The target, a 2EXR domain-containing protein from Trichoderma gamsii: MKNFCKLPSELRSQIWLLTIDPHRTVQVRFKFVLLPDLSDGADFFEAIWDAPPALVYATSPTPVPAALHTCREARHVVAQKYERAFTGGTEPRYVWVNFDLDTISIGKSRFTWMGPEAPRIRWLKFAREMSSHYISDEQPQLRMFTNLDELTIVRHDAETSWDDSDELLYWPCPTERVWFINAETDEKISWAENQRRCDKQWETFVAQNEARGSE

The starting design, a 66-residue minibinder: MPRKFTAEELVELLRELLRIKKEAEEEGDEEMSSMVYYLIAVIETQLEDFMDEEEIQEIEEEVENE

Predicted complex (target, then binder):
């Protein structure tokens, strides 16, 4: 815009705010350090028990909003919409986040690593393979996401591994807002469609067994 | 004296923890399973300095197929 500098500051600020991506996915990654003292002949597990791993920092390969690096005015305006989050490590590092807009994608990171940010996350994406560990240990931790509007799970296993017919799975948001992505094909389906596919596979299994039993 | 593990040491630890994970799941040892899942996640954050997710996945598949 050739005459941008001549606009009143309020109009320039509105233009900068329009540059904000309302659908950004922020990948958050955590770095831990493991420094067991093995000098006393202690085995690895004993040493780890005495010196547990420590969080060093959180980081993101996701580009920061461009306005934060364009000029002082742009940074001043846009930074008011973003905050420095995931600051719990021993190093003074952080990830720029707008919790009102951004999807937080944590991959296989543990839910407890979200720390004080967990109740601020509205859109969560994580990757898992179903296991007894997930059911017994991890899914109770999902209760920390008290502000969640939508959940996306990148599944590394079969659709039937996520069958919810027994109502043993906990969902931190309504199931109408739960999605699965097939890690191999990138196909995205709703919880309802995943459940419908599971029910169909069960019906096929039952029909086959009834045919064999009539013989 | 505490020190950082080398990439080779981290890979060896990952393989051993993955074997322990299989044993703990087969035995229903919930406490060991919880610890091992935690340590695997921690070690993988350090391995990301040396390899990508596909390389880590290959290690996991190799141990699973033992």
């Amino acid at each position: 815009m050739k005459n941008f500098c001549k606009l009143p500051s309020e109009l320039r600020s509105q233009i900068w705010l329009l540059t904000i991506d309302p659908h950004r996915t922020v990948q958050v990654r955590f770095k831990f350090v493991l420094l067991p003292d093995l000098s006393d002949g202690a085995d690895f597990f004993e040493a780890i028990w005495d010196a547990p791993p420590a969080l060093v920092y959180a980081t993101s390969p996701t580009p920061v909003p461009a306005a934060l690096h364009t000029c002082r005015e742009a940074r001043h305006v846009v930074a008011q919409k973003y905050e420095r989050a995931f600051t719990g490590g021993t190093e003074p590092r952080y990830v720029w986040v707008n919790f009102d807009l951004d999807t937080i994608s944590i991959g296989k990171s543990r839910f407890t690593w979200m720390g004080p940010e967990a109740p601020r996350i509205r859109w969560l994406k994580f990757a898992r393979e179903m296991s007894s560990h997930y059911i017994s240990d991890e899914q109770p931790q999902l209760r920390m996401f008290t502000n969640l509007d939508e959940l996306t799970i990148v599944r590394h296993d079969a659709e039937t591994s996520w069958d919810d017919s027994d109502e043993l799975l906990y969902w931190p948001c309504p199931t109408e807002r739960v999605w699965f992505i097939n890690a191999e094909t990138d196909e995205k389906i709703s919880w309802a469609e995943n459940q419908r596919r599971c029910d169909k596979q069960w019906e096929t299994f039952v029909a086959q067994n009834e045919a064999r039993g009539s013989e | 004296m505490p020190r950082k593990f080398t990439a080779e040491e981290l890979v060896e630890l990952l393989r051993e923890l993955l074997r322990i994970k299989k044993e703990a799941e087969e035995e229903g040892d919930e406490e060991m399973s919880s610890m091992v899942y935690y340590l695997i996640a921690v070690i993988e954050t350090q391995l990301e300095d040396f390899m990508d997710e596909e390389e880590i996945q290959e290690i996991e598949e190799e141990v699973e197929n033992e």

The site combines a target strand (F30 to V33), the following loop (L34 to S39), a hydrophobic helix (F44, F45, I48, W49) and a flank bearing R110, W113 and H133. The binder's N-terminal tail follows the loop, its first helix meets the hydrophobic helix, and its second spans the site.

All structures and outcomes here are computed, with each verdict coming from a predicted interface and none from an experiment. Mutations are always in the binder and are made on the current lead, initially the starting design.

## Trial 1

Y37->K and E60->K replace a tyrosine resting on target H133 and a glutamate salt-bridged to target K108. The variant ranks far worse, and the model cannot place it reliably. Both lysines may be repelled by the nearby target K108 and R110.

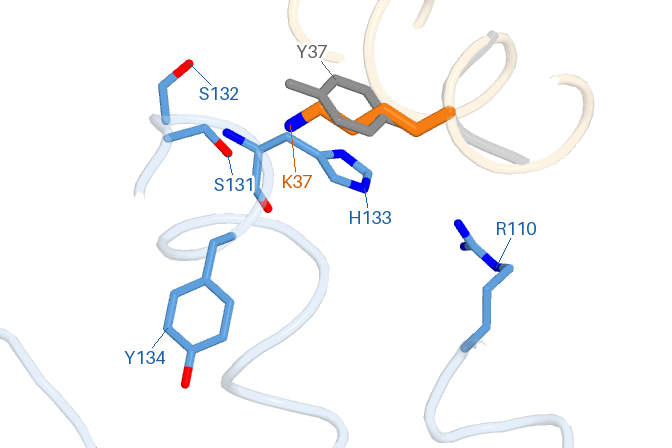
Y37->K, overlaid on the earlier design's pose near target R110 and H133, with the old side chain gray, the new one orange and target residues blue. Here and below, any dashes link polar atoms that lie close in one sampled model; the text goes by what most predictions agree on, which may be fewer bonds.

## Trial 2

S34->Y enlarges a residue that grazes target H133 and D137, while L39->M alters one lying against target F45 and I48. The predicted effect is negative. Y34 makes fuller contact with both neighbors, but M39 keeps only I48. The flexible methionine may fit less snugly, though either mutation could be responsible.

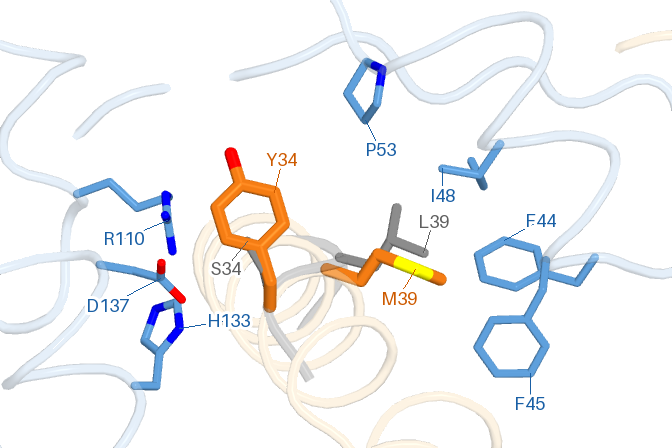
L39->M and S34->Y, with target F45, I48, H133 and D137.

## Trial 3

K4->I, T45->L and Q46->Y come together. K4 touches target L35 and Q46 target V33, while T45 sits against target F30 and W113 and hydrogen-bonds to the F32 backbone. The result scores far below the current lead, with no dependable binding mode. Leucine lacks threonine's hydroxyl, so a lost hydrogen bond is one plausible cause.

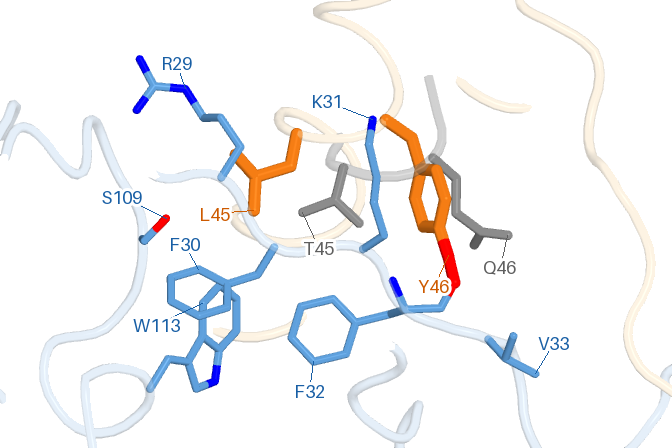
T45->L and Q46->Y, with target F30, F32, V33 and W113.

## Trial 4

Y37->L, V42->F and D49->A change the binder's contacts with target H133, with F32 and P53, and with K31, respectively. Predicted affinity decreases sharply, and the pose is uncertain. Phenylalanine may crowd the valine's niche, and alanine cannot keep the salt bridge to K31.

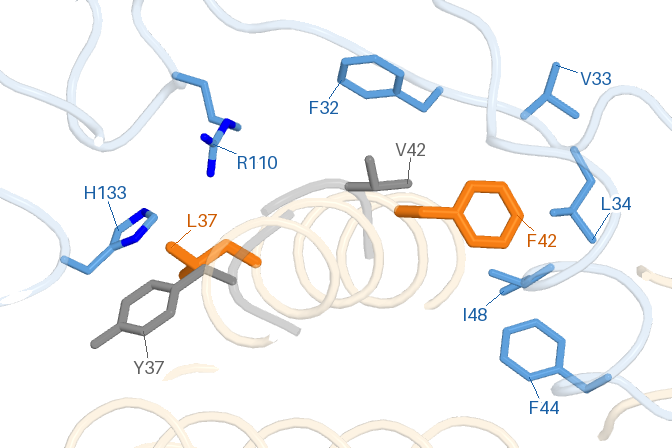
V42->F and Y37->L, with target F32, L34 and H133.

## Trial 5

M1->Y and F5->Y accompany Y37->L. M1 hydrogen-bonds through backbone to target D37 and S39, F5 lies on target L34 and P36, and Y37 meets target H133. This combination ranks far worse and yields no trustworthy complex. The hydroxyl of Y5 may suit its nonpolar surroundings poorly, but losing Y37 could be enough.

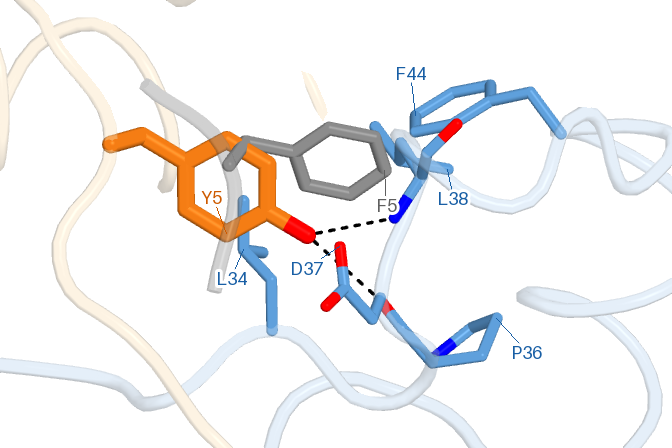
F5->Y, with target L34, P36 and F44.

## Trial 6

Y37->S shrinks the residue on target H133. A41->Y and T45->F enlarge two that share target W113, with A41 also touching target R110. The predicted effect is strongly negative, leaving the binder's placement unresolved. Two rings probably need more room than this surface offers.

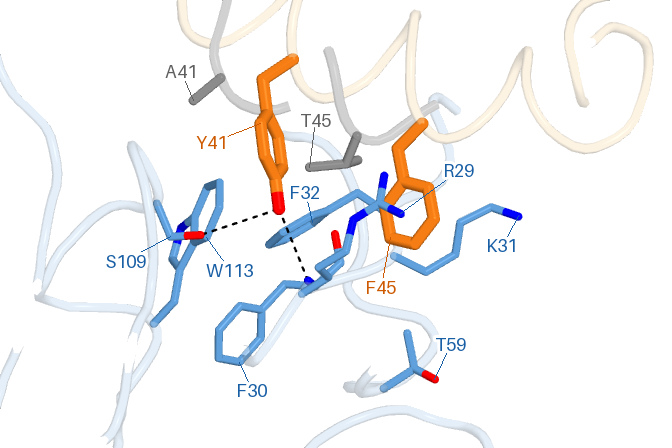
T45->F and A41->Y, with target F30, F32 and W113.

## Trial 7

L13->Q, A41->V and D49->E alter residues facing target F44, R110 and W113, and K31, respectively. The variant scores far below the current lead, without a convincing pose. Even valine may be too bulky at 41, although a polar residue at 13 or the longer acid at 49 could also be costly.

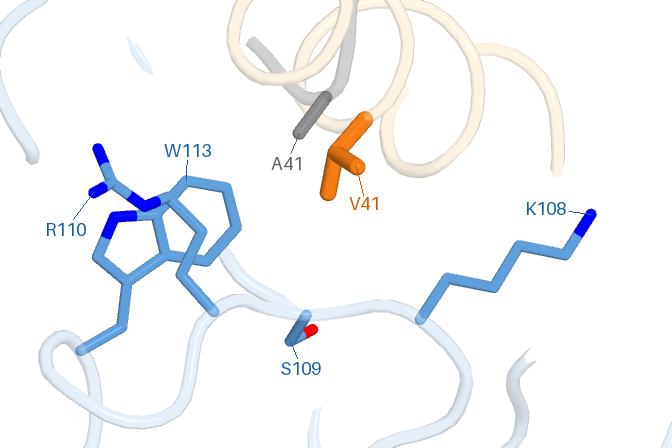
A41->V, with target R110 and W113.

## Trial 8

F5->I, Y38->K and Q46->V replace residues touching target L34 and P36, P53 and R110, and V33, respectively. Predicted affinity decreases greatly. I5 now meets target L34 and F44, V46 shifts to target F32, and K38 retains only R110. Placing two positive charges together there is a likely penalty.

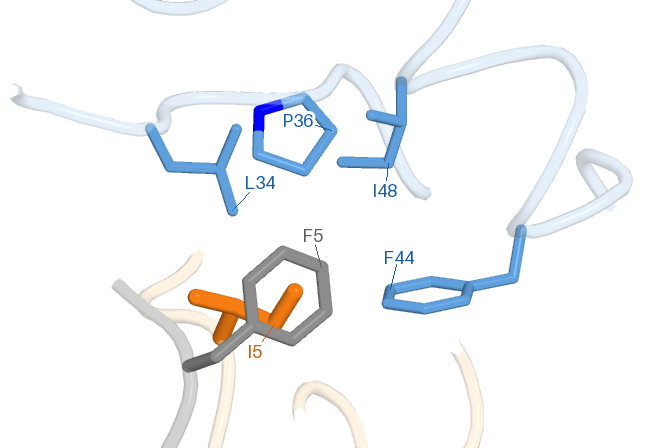
F5->I, with target L34, P36 and F44.

## Trial 9

Y37->S and E60->A trim the side chains contacting target H133 and K108. The design ranks far worse. S37 still reaches H133, but A60 has no lasting contact. Serine covers much less surface than tyrosine, which may matter alongside the missing salt bridge.

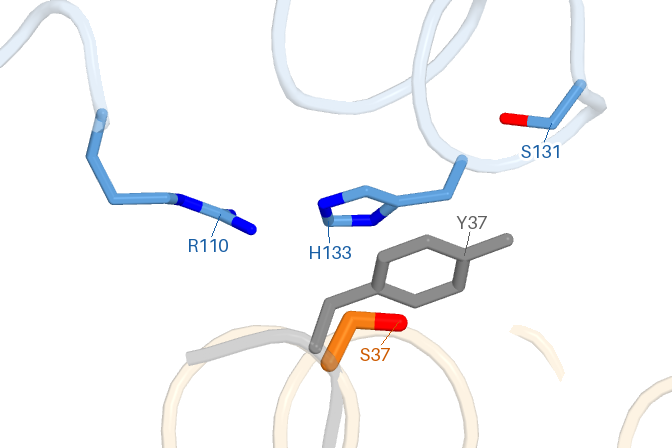
Y37->S, with target R110, S131 and H133.

## Trial 10

M1->G, L13->A and Y38->Q shrink three residues. M1 hydrogen-bonds to target D37 and S39, L13 touches target F44, and Y38 lies on target P53 and R110. The variant ranks better and becomes the current lead.

G1 keeps the S39 bond, A13 still meets F44, and Q38 only brushes R110. Binder R3 gains a backbone hydrogen bond to target P36, while binder F5 and M32 reach target I48 and W49. Less bulk may let the binder settle differently, but no single mutation can be credited.

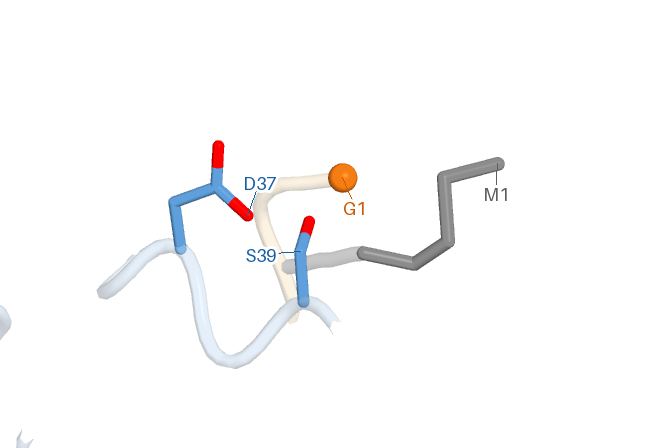
M1->G, with target D37 and S39.

## Trial 11

R3->L, M35->P and Y37->L affect the backbone bond to target P36 and the contacts with target W49 and H133. The predicted effect is strongly negative. L3 loses that bond, P35 scarcely reaches W49, and L37 stays on H133. Proline probably distorts the second helix, compounding any cost of removing Y37.

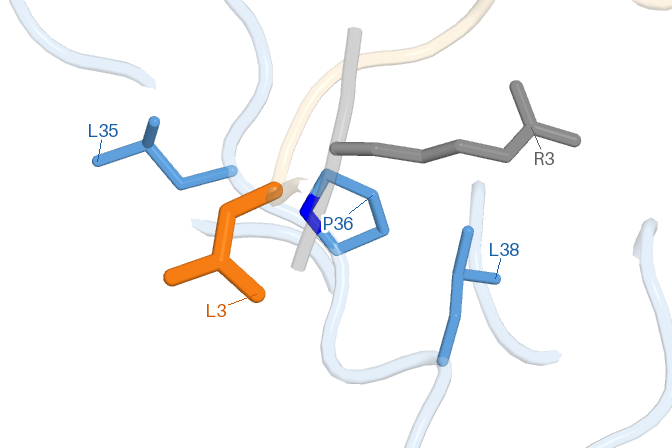
R3->L, with target L35, P36 and L38.

## Trial 12

K4->M, E16->S and S34->H change residues that touch target V33 and L35, rest on target F45, and hydrogen-bond to target D137, respectively. The ranking is essentially unchanged, so the current lead stays. M4 keeps V33, S16 loses contact, and H34 preserves the hydrogen bond. These positions appear tolerant, unless gains and losses cancel.

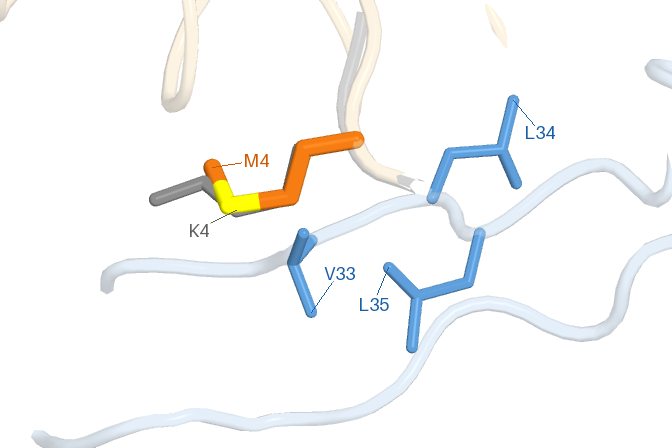
K4->M, with target V33, L34 and L35.

## Trial 13

M32->T shortens a residue on target W49, and S33->R lengthens one that just reaches target H133. Predicted affinity increases, and both mutations are carried forward.

T32 stays on W49. R33 lies along target S132 and H133, hydrogen-bonds to S132 and forms a salt bridge with target D137, which binder S34 no longer bonds to. Arginine's reach and charge plausibly explain the gain, although it is not tested alone.

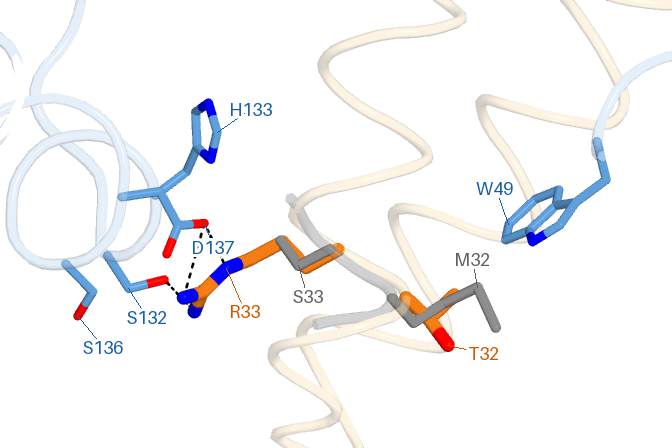
S33->R and M32->T, with target W49, S132, H133 and D137.

## Trial 14

F5->L, M35->K and M51->L are combined. F5 now sits among target P36, F44 and I48, M35 lies on target W49, and M51 has no consistent target contact. The variant scores above the current lead and replaces it.

L5 keeps the same neighbors, and L51 remains off the interface. K35 still rests on W49 and adds a hydrogen bond to its backbone. Lysine may help by offering both a nonpolar stem and a polar tip. Binder G1, R3 and L17 also gain contacts with target D37, L38 and F45, respectively.

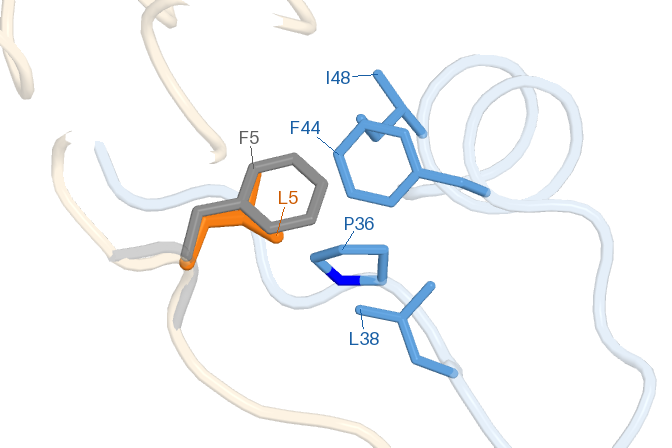
F5->L, with target P36, F44 and I48.

## Trial 15

E16->L, S34->A and Q38->E replace residues lying on target F45, skimming target R110, H133 and D137, and touching R110, respectively. Predicted affinity holds about level, and the mutations are not kept. L16 moves to target F44, A34 meets D137, and E38 stays against R110 without a salt bridge, perhaps explaining why its charge brings no evident benefit.

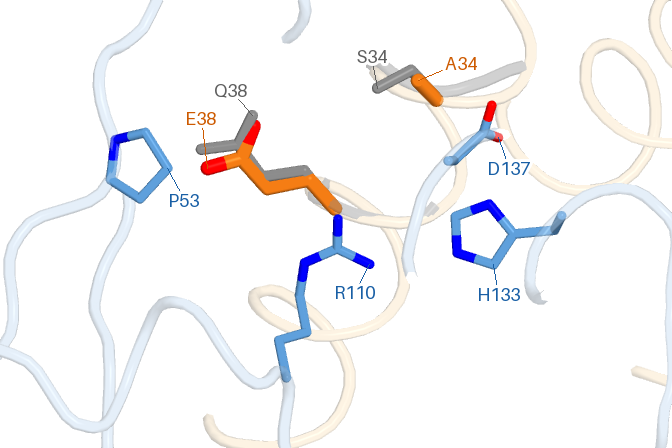
S34->A and Q38->E, with target R110, H133 and D137.

## Trial 16

P2->V changes a tail residue on target L35 and D37, and E9->W enlarges one on target F44. The design ranks far worse. W9 adds contact with target L38, but V2 loses D37, and binder K4 leaves target V33 and L35. Losing proline's rigidity or adding tryptophan's bulk may displace the tail.

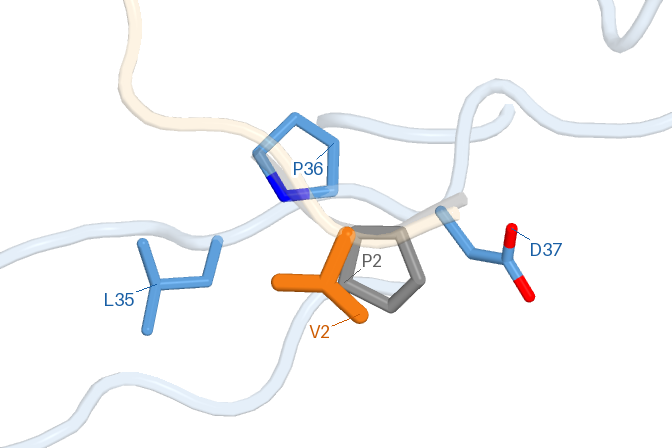
P2->V, with target L35, P36 and D37.

## What the predictions favor

The best design comes from trial 14 and carries M1->G, F5->L, L13->A, M32->T, S33->R, M35->K, Y38->Q and M51->L. It ranks far better than the start, with a confidently predicted interface.

Its sequence: GPRKLTAEELVEALRELLRIKKEAEEEGDEETRSKVYQLIAVIETQLEDFLDEEEIQEIEEEVENE

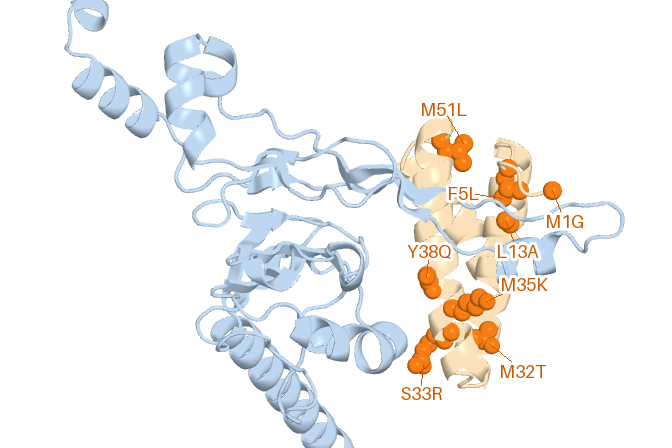
The final complex, with the target pale blue, the binder pale orange and side chains that differ from the start as orange spheres.

Because every trial combines mutations, these preferences are inferences. The predictions favor a binder whose second helix keeps small A41 beside target R110 and W113, compact V42 on target F32, T45 hydrogen-bonded to the target strand, and acidic D49 paired with target K31. Binder Y37 is best kept on target H133, since every variant replacing it ranks far worse.

The target's hydrophobic helix appears to suit moderate aliphatic side chains, such as binder L5, L17, I20 and L39. Long basic residues are favored where they have partners: binder R33 at target D137 and binder K35 at the target W49 backbone. The tail is best left with P2 and with R3's backbone bond to target P36. Binder positions 16 and 34 offer some latitude.

The predictions argue against extra bulk at binder positions 41, 42 and 45, lysine facing target R110, proline within the second helix, and adding large rings merely to gain contact.